User: The target is a DUF2750 domain-containing protein from Hymenobacteraceae.

Target sequence: MTQHASTIEQKYKAFIQHVVQTEEVWGLTKNDTWATSSSSEFEDTEVILFWSSRDGAAACADDEWSDYKPESISLVEFLENWCVGMYGDELLVGTDWDSDLTGKEAEPLVVALDVVTQLKAENKTLEFTQYDSQEEFEEQLIEALEAE

Starting binder: RRRRPREYSRRSFFNSLFAILLRIYFRFRRDGGMTEEARKQFWRRFRALRELQRERAPAGAKDAAIRFFLLFLFGGGATASRAFRALLDIIARQ

Here is the predicted structure of the unmutated complex.
Amino acid sequence: MTQHASTIEQKYKAFIQHVVQTEEVWGLTKNDTWATSSSSEFEDTEVILFWSSRDGAAACADDEWSDYKPESISLVEFLENWCVGMYGDELLVGTDWDSDLTGKEAEPLVVALDVVTQLKAENKTLEFTQYDSQEEFEEQLIEALEAE
Amino acid sequence: RRRRPREYSRRSFFNSLFAILLRIYFRFRRDGGMTEEARKQFWRRFRALRELQRERAPAGAKDAAIRFFLLFLFGGGATASRAFRALLDIIARQ
């Protein structure tokens, strides 16, 4: 349990690093249908799945997702549209799950804040469209998380 | 864990009720027009509205809660009425 949880956390941190490095996030999609799963921690909660690489996403395109294709989302779109919207709709983010559906499910605004923290550590600044700046976006993430 | 394909589009979260409410709140907060009590009341009502949605409350109850929430946030009057009507039009397109 503890060793397994540590491995999942390490993969999560790698996901954060990879999406900041590439500035892309991958999902599996068929038209406007995106790959999701049920949460293992919360009853009646859905998890939308994302990968830090095309190959990671493609490796999971089997069974019910066999006719799904990897599709990239820019990192800024992932942050300001997907994470914010998923927070509002009480959805979780699945990060770099393998084909056995093993991996971390995480709160959208926590993921977003971790991404912004990594962007700052690498001296990267994204151009936001729904916010005046990356700094404003970060402040609003912190306020929302503190209000929980 | 189960694979559960579900229809989401890139536009779905841009037009989500809660995403819209959050964007309006943050713009008001940025403009410096909110007291600490108003901020606290926003989050209380935001959480209450999410609970109504989770409980699958009737649409009329959600509409009433949204109306109450917006009147509180904007303080009433002509400005609040215009903002309320505009927000309802946005929500109706979802």
């Amino acid at each position: 349990m503890t060793q397994h949880a540590s491995t999942i956390e390490q993969k999560y941190k790698a996901f954060i690093q990879h999406v900041v490095q590439t500035e892309e996030v991958w999902g599996l999609t068929k038209n406007d249908t995106w790959a999701t799963s049920s949460s293992s921690e919360f009853e009646d909660t859905e998890v939308i799945l994302f990968w830090s690489s095309r190959d990671g996403a493609a490796a999971c395109a089997d069974d019910e997702w066999s006719d799904y294709k990897p599709e990239s989302i820019s990192l800024v779109e992932f942050l300001e549209n997907w994470c914010v919207g998923m927070y509002g709709d009480e959805l979780l983010v699945g990060t770099d799950w393998d084909s056995d559906l093993t991996g971390k499910e995480a709160e959208p605004l926590v993921v977003a804040l971790d991404v912004v923290t990594q962007l700052k550590a690498e001296n990267k600044t994204l151009e936001f469209t729904q916010y005046d700046s990356q700094e404003e976006f970060e402040e609003q993430l912190i306020e929302a998380l503190e209000a929980e | 864990r189960r694979r559960r394909p579900r229809e989401y589009s890139r536009r779905s979260f841009f037009n989500s009720l809660f995403a819209i409410l959050l964007r309006i709140y943050f713009r008001f907060r940025r403009d410096g027009g909110m007291t600490e009590e108003a901020r606290k009341q926003f989050w209380r009502r935001f959480r209450a509205l999410r609970e109504l949605q989770r409980e699958r409350a009737p649409a009329g109850a959600k509409d009433a809660a949204i109306r109450f929430f917006l009147l509180f946030l904007f303080g009433g009057g002509a400005t609040a009425s215009r903002a309320f009507r505009a927000l309802l039009d946005i929500i109706a397109r979802q």

Every effect on binding discussed here, like every structure, is a model's prediction rather than a laboratory measurement.

Does W43M reduce the binder's predicted affinity for the target?

Advisor: Yes, predicted affinity falls sharply. W43, in the binder's third helix, rests against the target's E143, A144 and A147 and hydrogen-bonds to E143. With methionine, the model cannot place the binder reliably. A flexible chain probably cannot replace the broad indole ring against these small alanines.

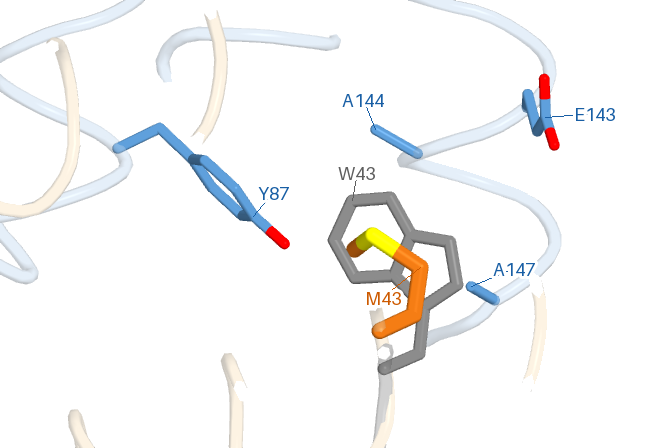
W43M near target Y87, E143, A144 and A147, with the old side chain gray, the new one orange and target residues blue. Here and below, any dashes link polar atoms that lie close in one sampled model; the text follows the consensus of the predictions, so the two can differ.

User: Does R2W improve the modelled fit with the target?

Advisor: No, predicted binding is essentially unchanged. Position 2, in the binder's N-terminal loop, hydrogen-bonds to target S37 and S38 through its backbone, which tryptophan preserves. The ring adds contact with S38 to no evident benefit, so the baseline stays.

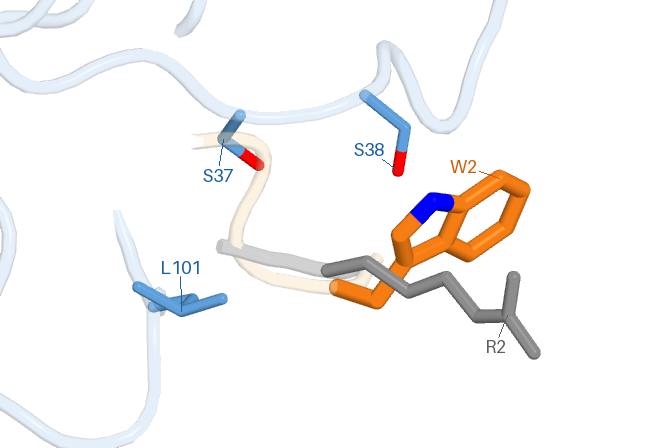
R2W beside target S37, S38 and L101.

User: Can you tell me whether W43L damages the predicted interface?

Advisor: Yes, binding is predicted to suffer badly. Tryptophan's contacts with target E143, A144 and A147 again give way to an uncertain placement. Both leucine and methionine are hydrophobic, so the site seems to need something more, perhaps the ring's size or its hydrogen-bond donor.

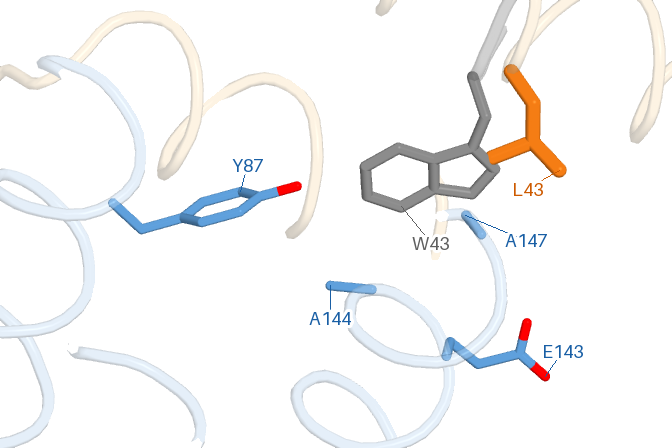
W43L with target Y87, E143, A144 and A147.

User: What is the predicted effect of F13A on binding?

Advisor: Positive. F13, in the binder's first helix, touches target I48, W82, G85, M86 and L91, whereas alanine reaches only W82. However, binder Y8 now meets W82 and M86, giving up its contact with target T36 and its backbone hydrogen bonds to D32 and W34. Removing the phenyl ring may let Y8 settle into this hydrophobic patch. The mutant becomes the baseline.

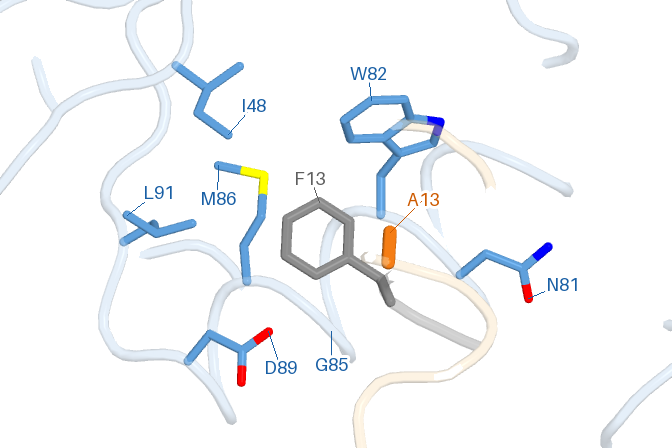
F13A among target I48, N81, W82, G85, M86, D89 and L91.

User: Is predicted binding diminished in the R3M mutant?

Advisor: No, it is about the same. Binder R3 forms a salt bridge with target D63, hydrogen-bonds to nearby backbone and lies against E64, W65 and L101. Methionine merely grazes target E46, and binder R1 loses its salt bridge to E105, while binder R39 gains one to E143. The loop's tip may matter less than its contacts suggest. The baseline stays.

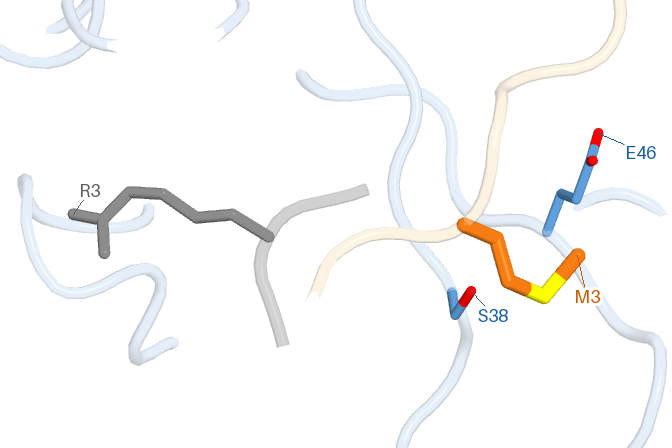
R3M near target S38 and E46, with the old binder laid onto the new pose.

User: True or false: with S16A/F46K, the binder is predicted to bind less well than the baseline.

Advisor: True, far less well, and the model finds no dependable arrangement. In the baseline, binder loop residue S16 touches target G85 and hydrogen-bonds to D89, while F46 in the third helix sits against target Y87. Losing the hydroxyl or replacing an aromatic contact with a charge could each be costly, but this mutant cannot separate them.

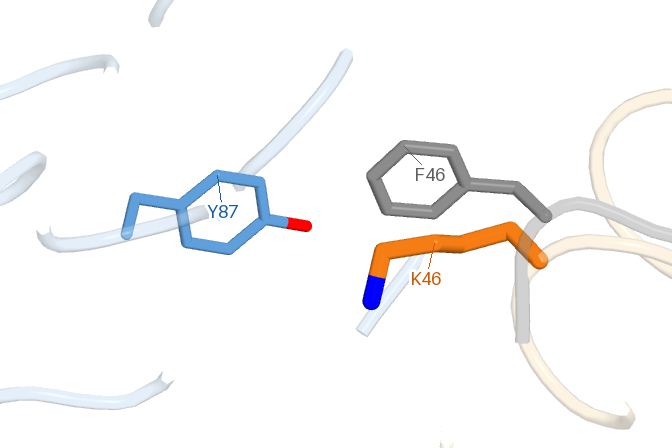
F46K near target Y87, with the mutant laid onto the earlier design's pose.

User: Does F26L reduce predicted affinity?

Advisor: No, it leaves it about as is. F26, in the binder's second helix, contacts target Q140 and E143, while leucine meets Y131 and E136 instead. Binder L22 also gains a backbone hydrogen bond to Q140. An aromatic ring appears unnecessary on this largely polar surface, but the baseline stays.

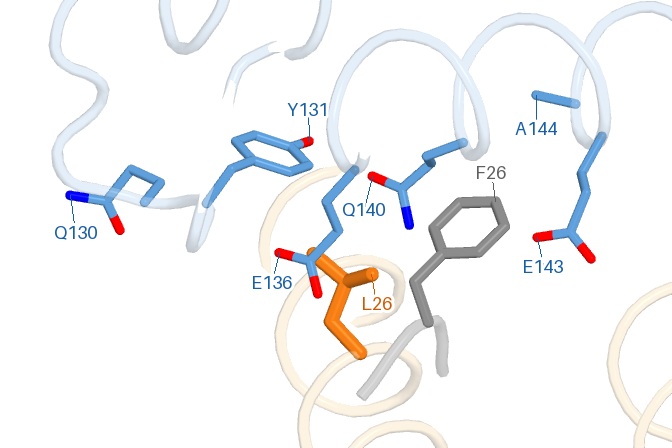
F26L with target Q130, Y131, E136, Q140, E143 and A144.

User: Does R3L/A13M improve the modelled fit?

Advisor: No, predicted binding hardly moves. Leucine gives up the polar network of binder R3 and finds no lasting partner. Methionine at 13 extends from target W82 to G85 and M86, so there seems to be room for a flexible side chain. Opposing effects could be cancelling, and neither mutation is kept.

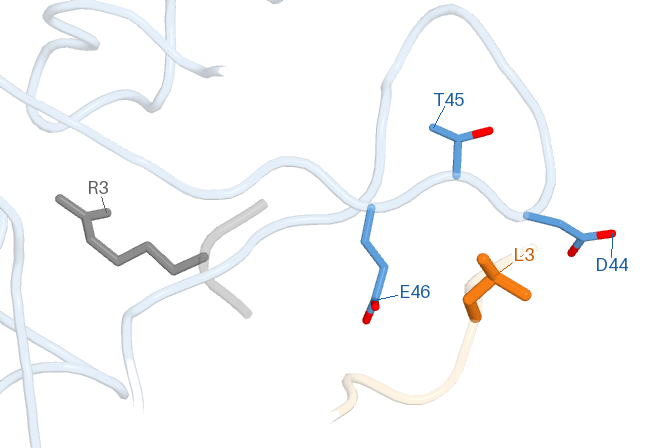
R3L near target D44, T45 and E46, with the old binder laid onto the new pose.

User: Would R4G/F26A damage the predicted interface?

Advisor: No, it is predicted to benefit binding. Glycine in the binder's N-terminal loop gives up the salt bridge to target E46 but keeps a backbone hydrogen bond to T36. Alanine at 26 trades target Q140 and E143 for Y131, and binder L22 now touches and hydrogen-bonds to Q140. Smaller residues may allow closer seating, though neither mutation can be credited alone. Both enter the baseline.

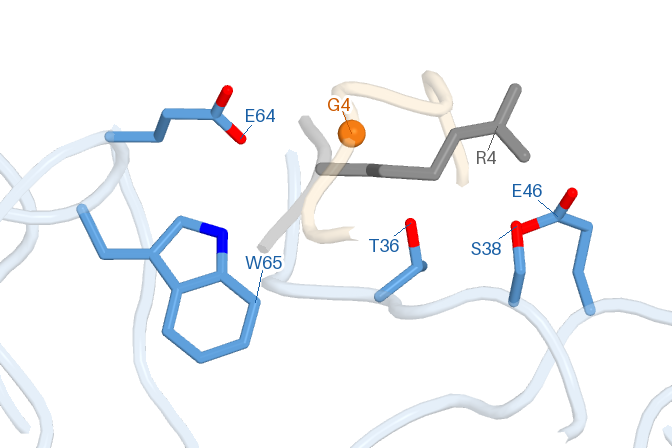
R4G with target T36, S38, E46, E64 and W65.

User: How does A19N affect predicted binding?

Advisor: Negative. A19, in the binder's second helix, sits against target V84. Asparagine keeps that contact, reaches G85 and hydrogen-bonds to the backbone of N81, but binder S16 and Q53 lose their bonds to the backbone of target G85 and G88. A larger, polar group may crowd a spot suited to a methyl. Alanine stays.

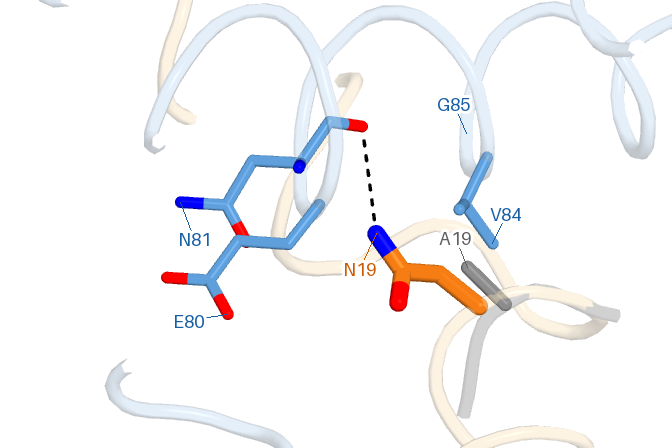
A19N beside target E80, N81, V84 and G85.

User: Is predicted binding diminished with A13I?

Advisor: No, it holds at about the same level. Isoleucine keeps the contact with target W82 and adds G85. Binder Y8 gains contacts with target T36 and E46, while binder R1 loses W97. Position 13 apparently tolerates a larger aliphatic group without profiting from it, so the baseline keeps alanine.

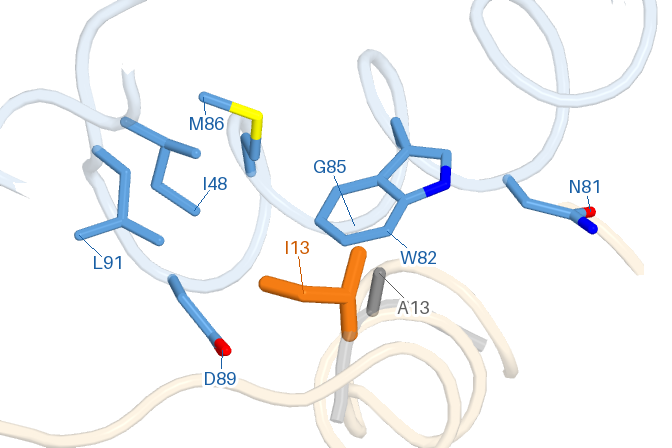
A13I among target I48, N81, W82, G85, M86, D89 and L91.

User: True or false: L22N/R29Y is predicted to bind less well than the baseline.

Advisor: True, by a wide margin, and its position on the target becomes uncertain. In the binder's second helix, L22 lies against target Y87 and Q140, and R29 forms salt bridges with E139 and E143. The mutant removes both a hydrophobic contact and a charge that matches this acidic helix. Either could be responsible.

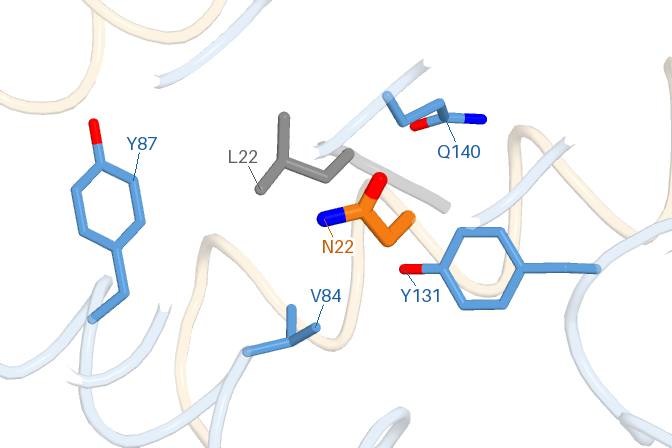
L22N with target V84, Y87, Y131 and Q140.

User: Does R23S reduce predicted affinity?

Advisor: Yes, it is predicted to drop steeply. R23, in the binder's second helix, rests against target Q130, whereas serine only brushes Q130, Y131 and Q140. Binder F14 also loses Q130. Arginine's length may help hold this region together, though the contact changes look modest for so large a loss.

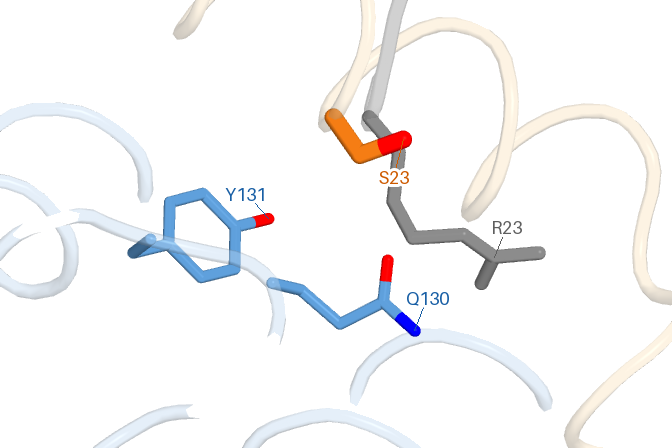
R23S near target Q130 and Y131.

User: Does Y8I improve the modelled fit?

Advisor: No, predicted binding worsens greatly. Y8, in the binder's N-terminal loop, nestles against target I48, W82 and L91 and hydrogen-bonds to D89 and the backbone of G85. Isoleucine retains I48 and W82 but loses L91 and both of those bonds, and binder A13 loses W82. The pocket seems to want a ring tipped with a hydroxyl.

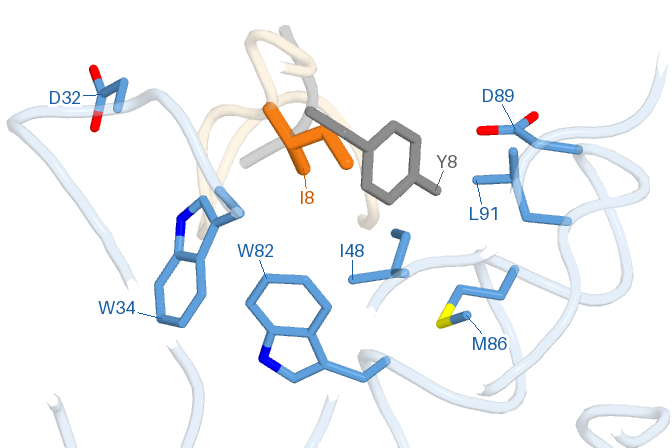
Y8I among target D32, W34, I48, W82, M86, D89 and L91.

User: Can you tell me whether S9A/R23K damages the predicted interface?

Advisor: Yes, binding is expected to suffer severely, with no reliable placement of the binder. In the baseline, binder loop residue S9 touches target D32, and R23 touches Q130. Lysine keeps the charge but lacks arginine's flat guanidinium group, and alanine removes a hydroxyl. R23S makes position 23 a suspect, but S9A may contribute.

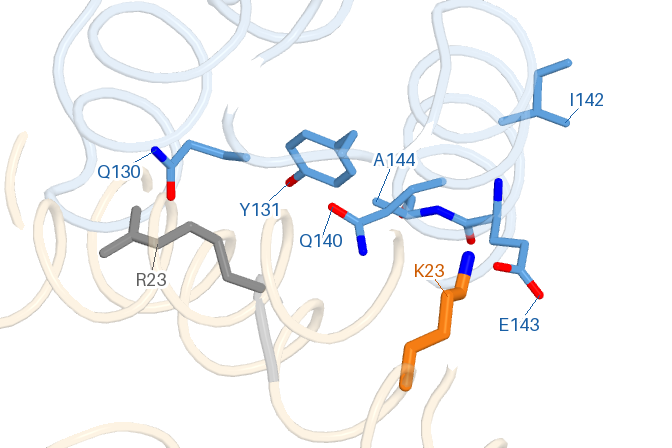
R23K near target Q130, Y131, Q140, I142, E143 and A144, with the mutant laid onto the earlier design's pose.

User: What is the predicted effect of S9T on binding?

Advisor: Positive. Threonine touches target D32 just as serine does. Elsewhere, binder R2 gains a backbone hydrogen bond to target S38 and binder R50 a salt bridge to E148. The branched side chain might steady the loop, but the local contacts do not explain the gain. This mutant becomes the baseline.

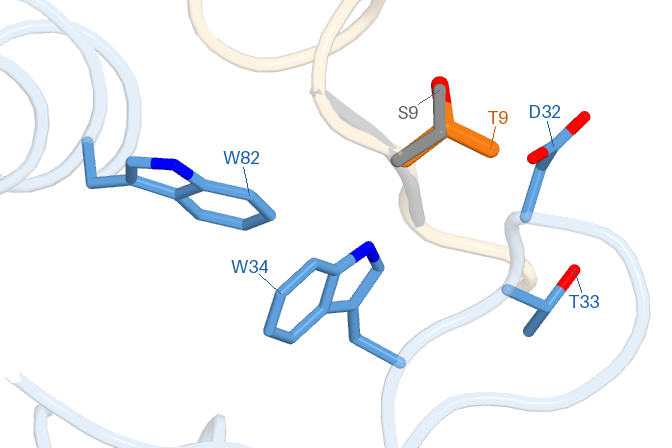
S9T beside target D32, T33, W34 and W82.

User: On this baseline, is predicted binding diminished by R23S?

Advisor: Yes, greatly. Serine maintains contact with target Q130 this time, yet binder F14 again loses it, and binder R10 loses its close contact with target E77. The repeated result suggests that arginine supports its neighbours or the binder's fold, beyond simply touching Q130. R23 stays.

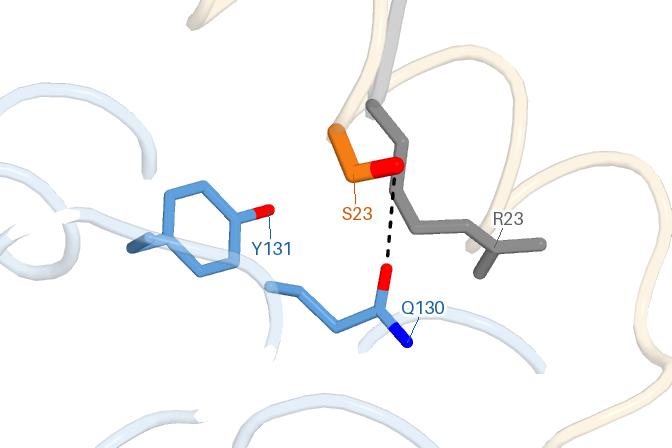
R23S with target Q130 and Y131.

User: Which design is best overall, and what does this target want from a binder?

Advisor: The best carries R4G/S9T/F13A/F26A. It is predicted to bind far better than the starting design, with a confidently modelled interface.

Final binder: RRRGPREYTRRSAFNSLFAILLRIYARFRRDGGMTEEARKQFWRRFRALRELQRERAPAGAKDAAIRFFLLFLFGGGATASRAFRALLDIIARQ

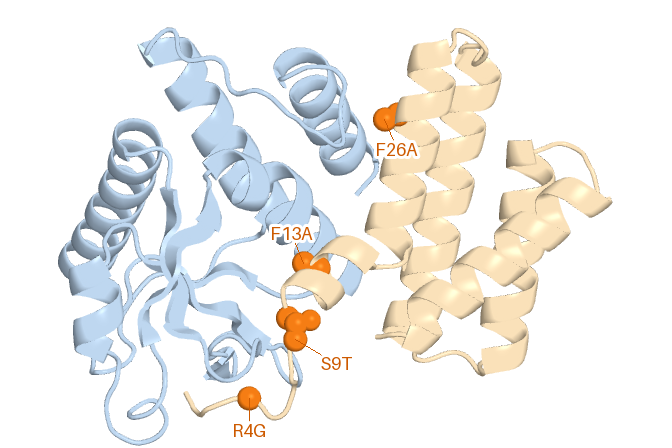
The whole final complex, with the target pale blue, the binder pale orange and side chains that differ from the start as orange spheres.

The predictions favor tryptophan at binder position 43 against target E143, A144 and A147, tyrosine at 8 in the pocket lined by target I48, W82, M86 and L91, and arginine at 23 beside target Q130. Every replacement tried at these positions brings a large predicted loss.

They also favor keeping binder L22 and F46 against target Y87, S16 bonded to target D89, and R29 paired with target E139 and E143, although these are tested only in double mutants. Binder R10, R30, R39, R50 and R54 meet other target glutamates in the model, but their importance is untested.

Elsewhere, the predictions favor modest side chains: alanine at binder 19, alanine or another aliphatic residue at 13, threonine at 9, and glycine at 4 together with alanine at 26. Positions 2 and 3 tolerate the substitutions tried. The changes to avoid are aliphatic replacements for Y8 or W43, shortening R23, phenylalanine at 13 and asparagine at 19, where an added hydrogen bond still comes with weaker predicted binding.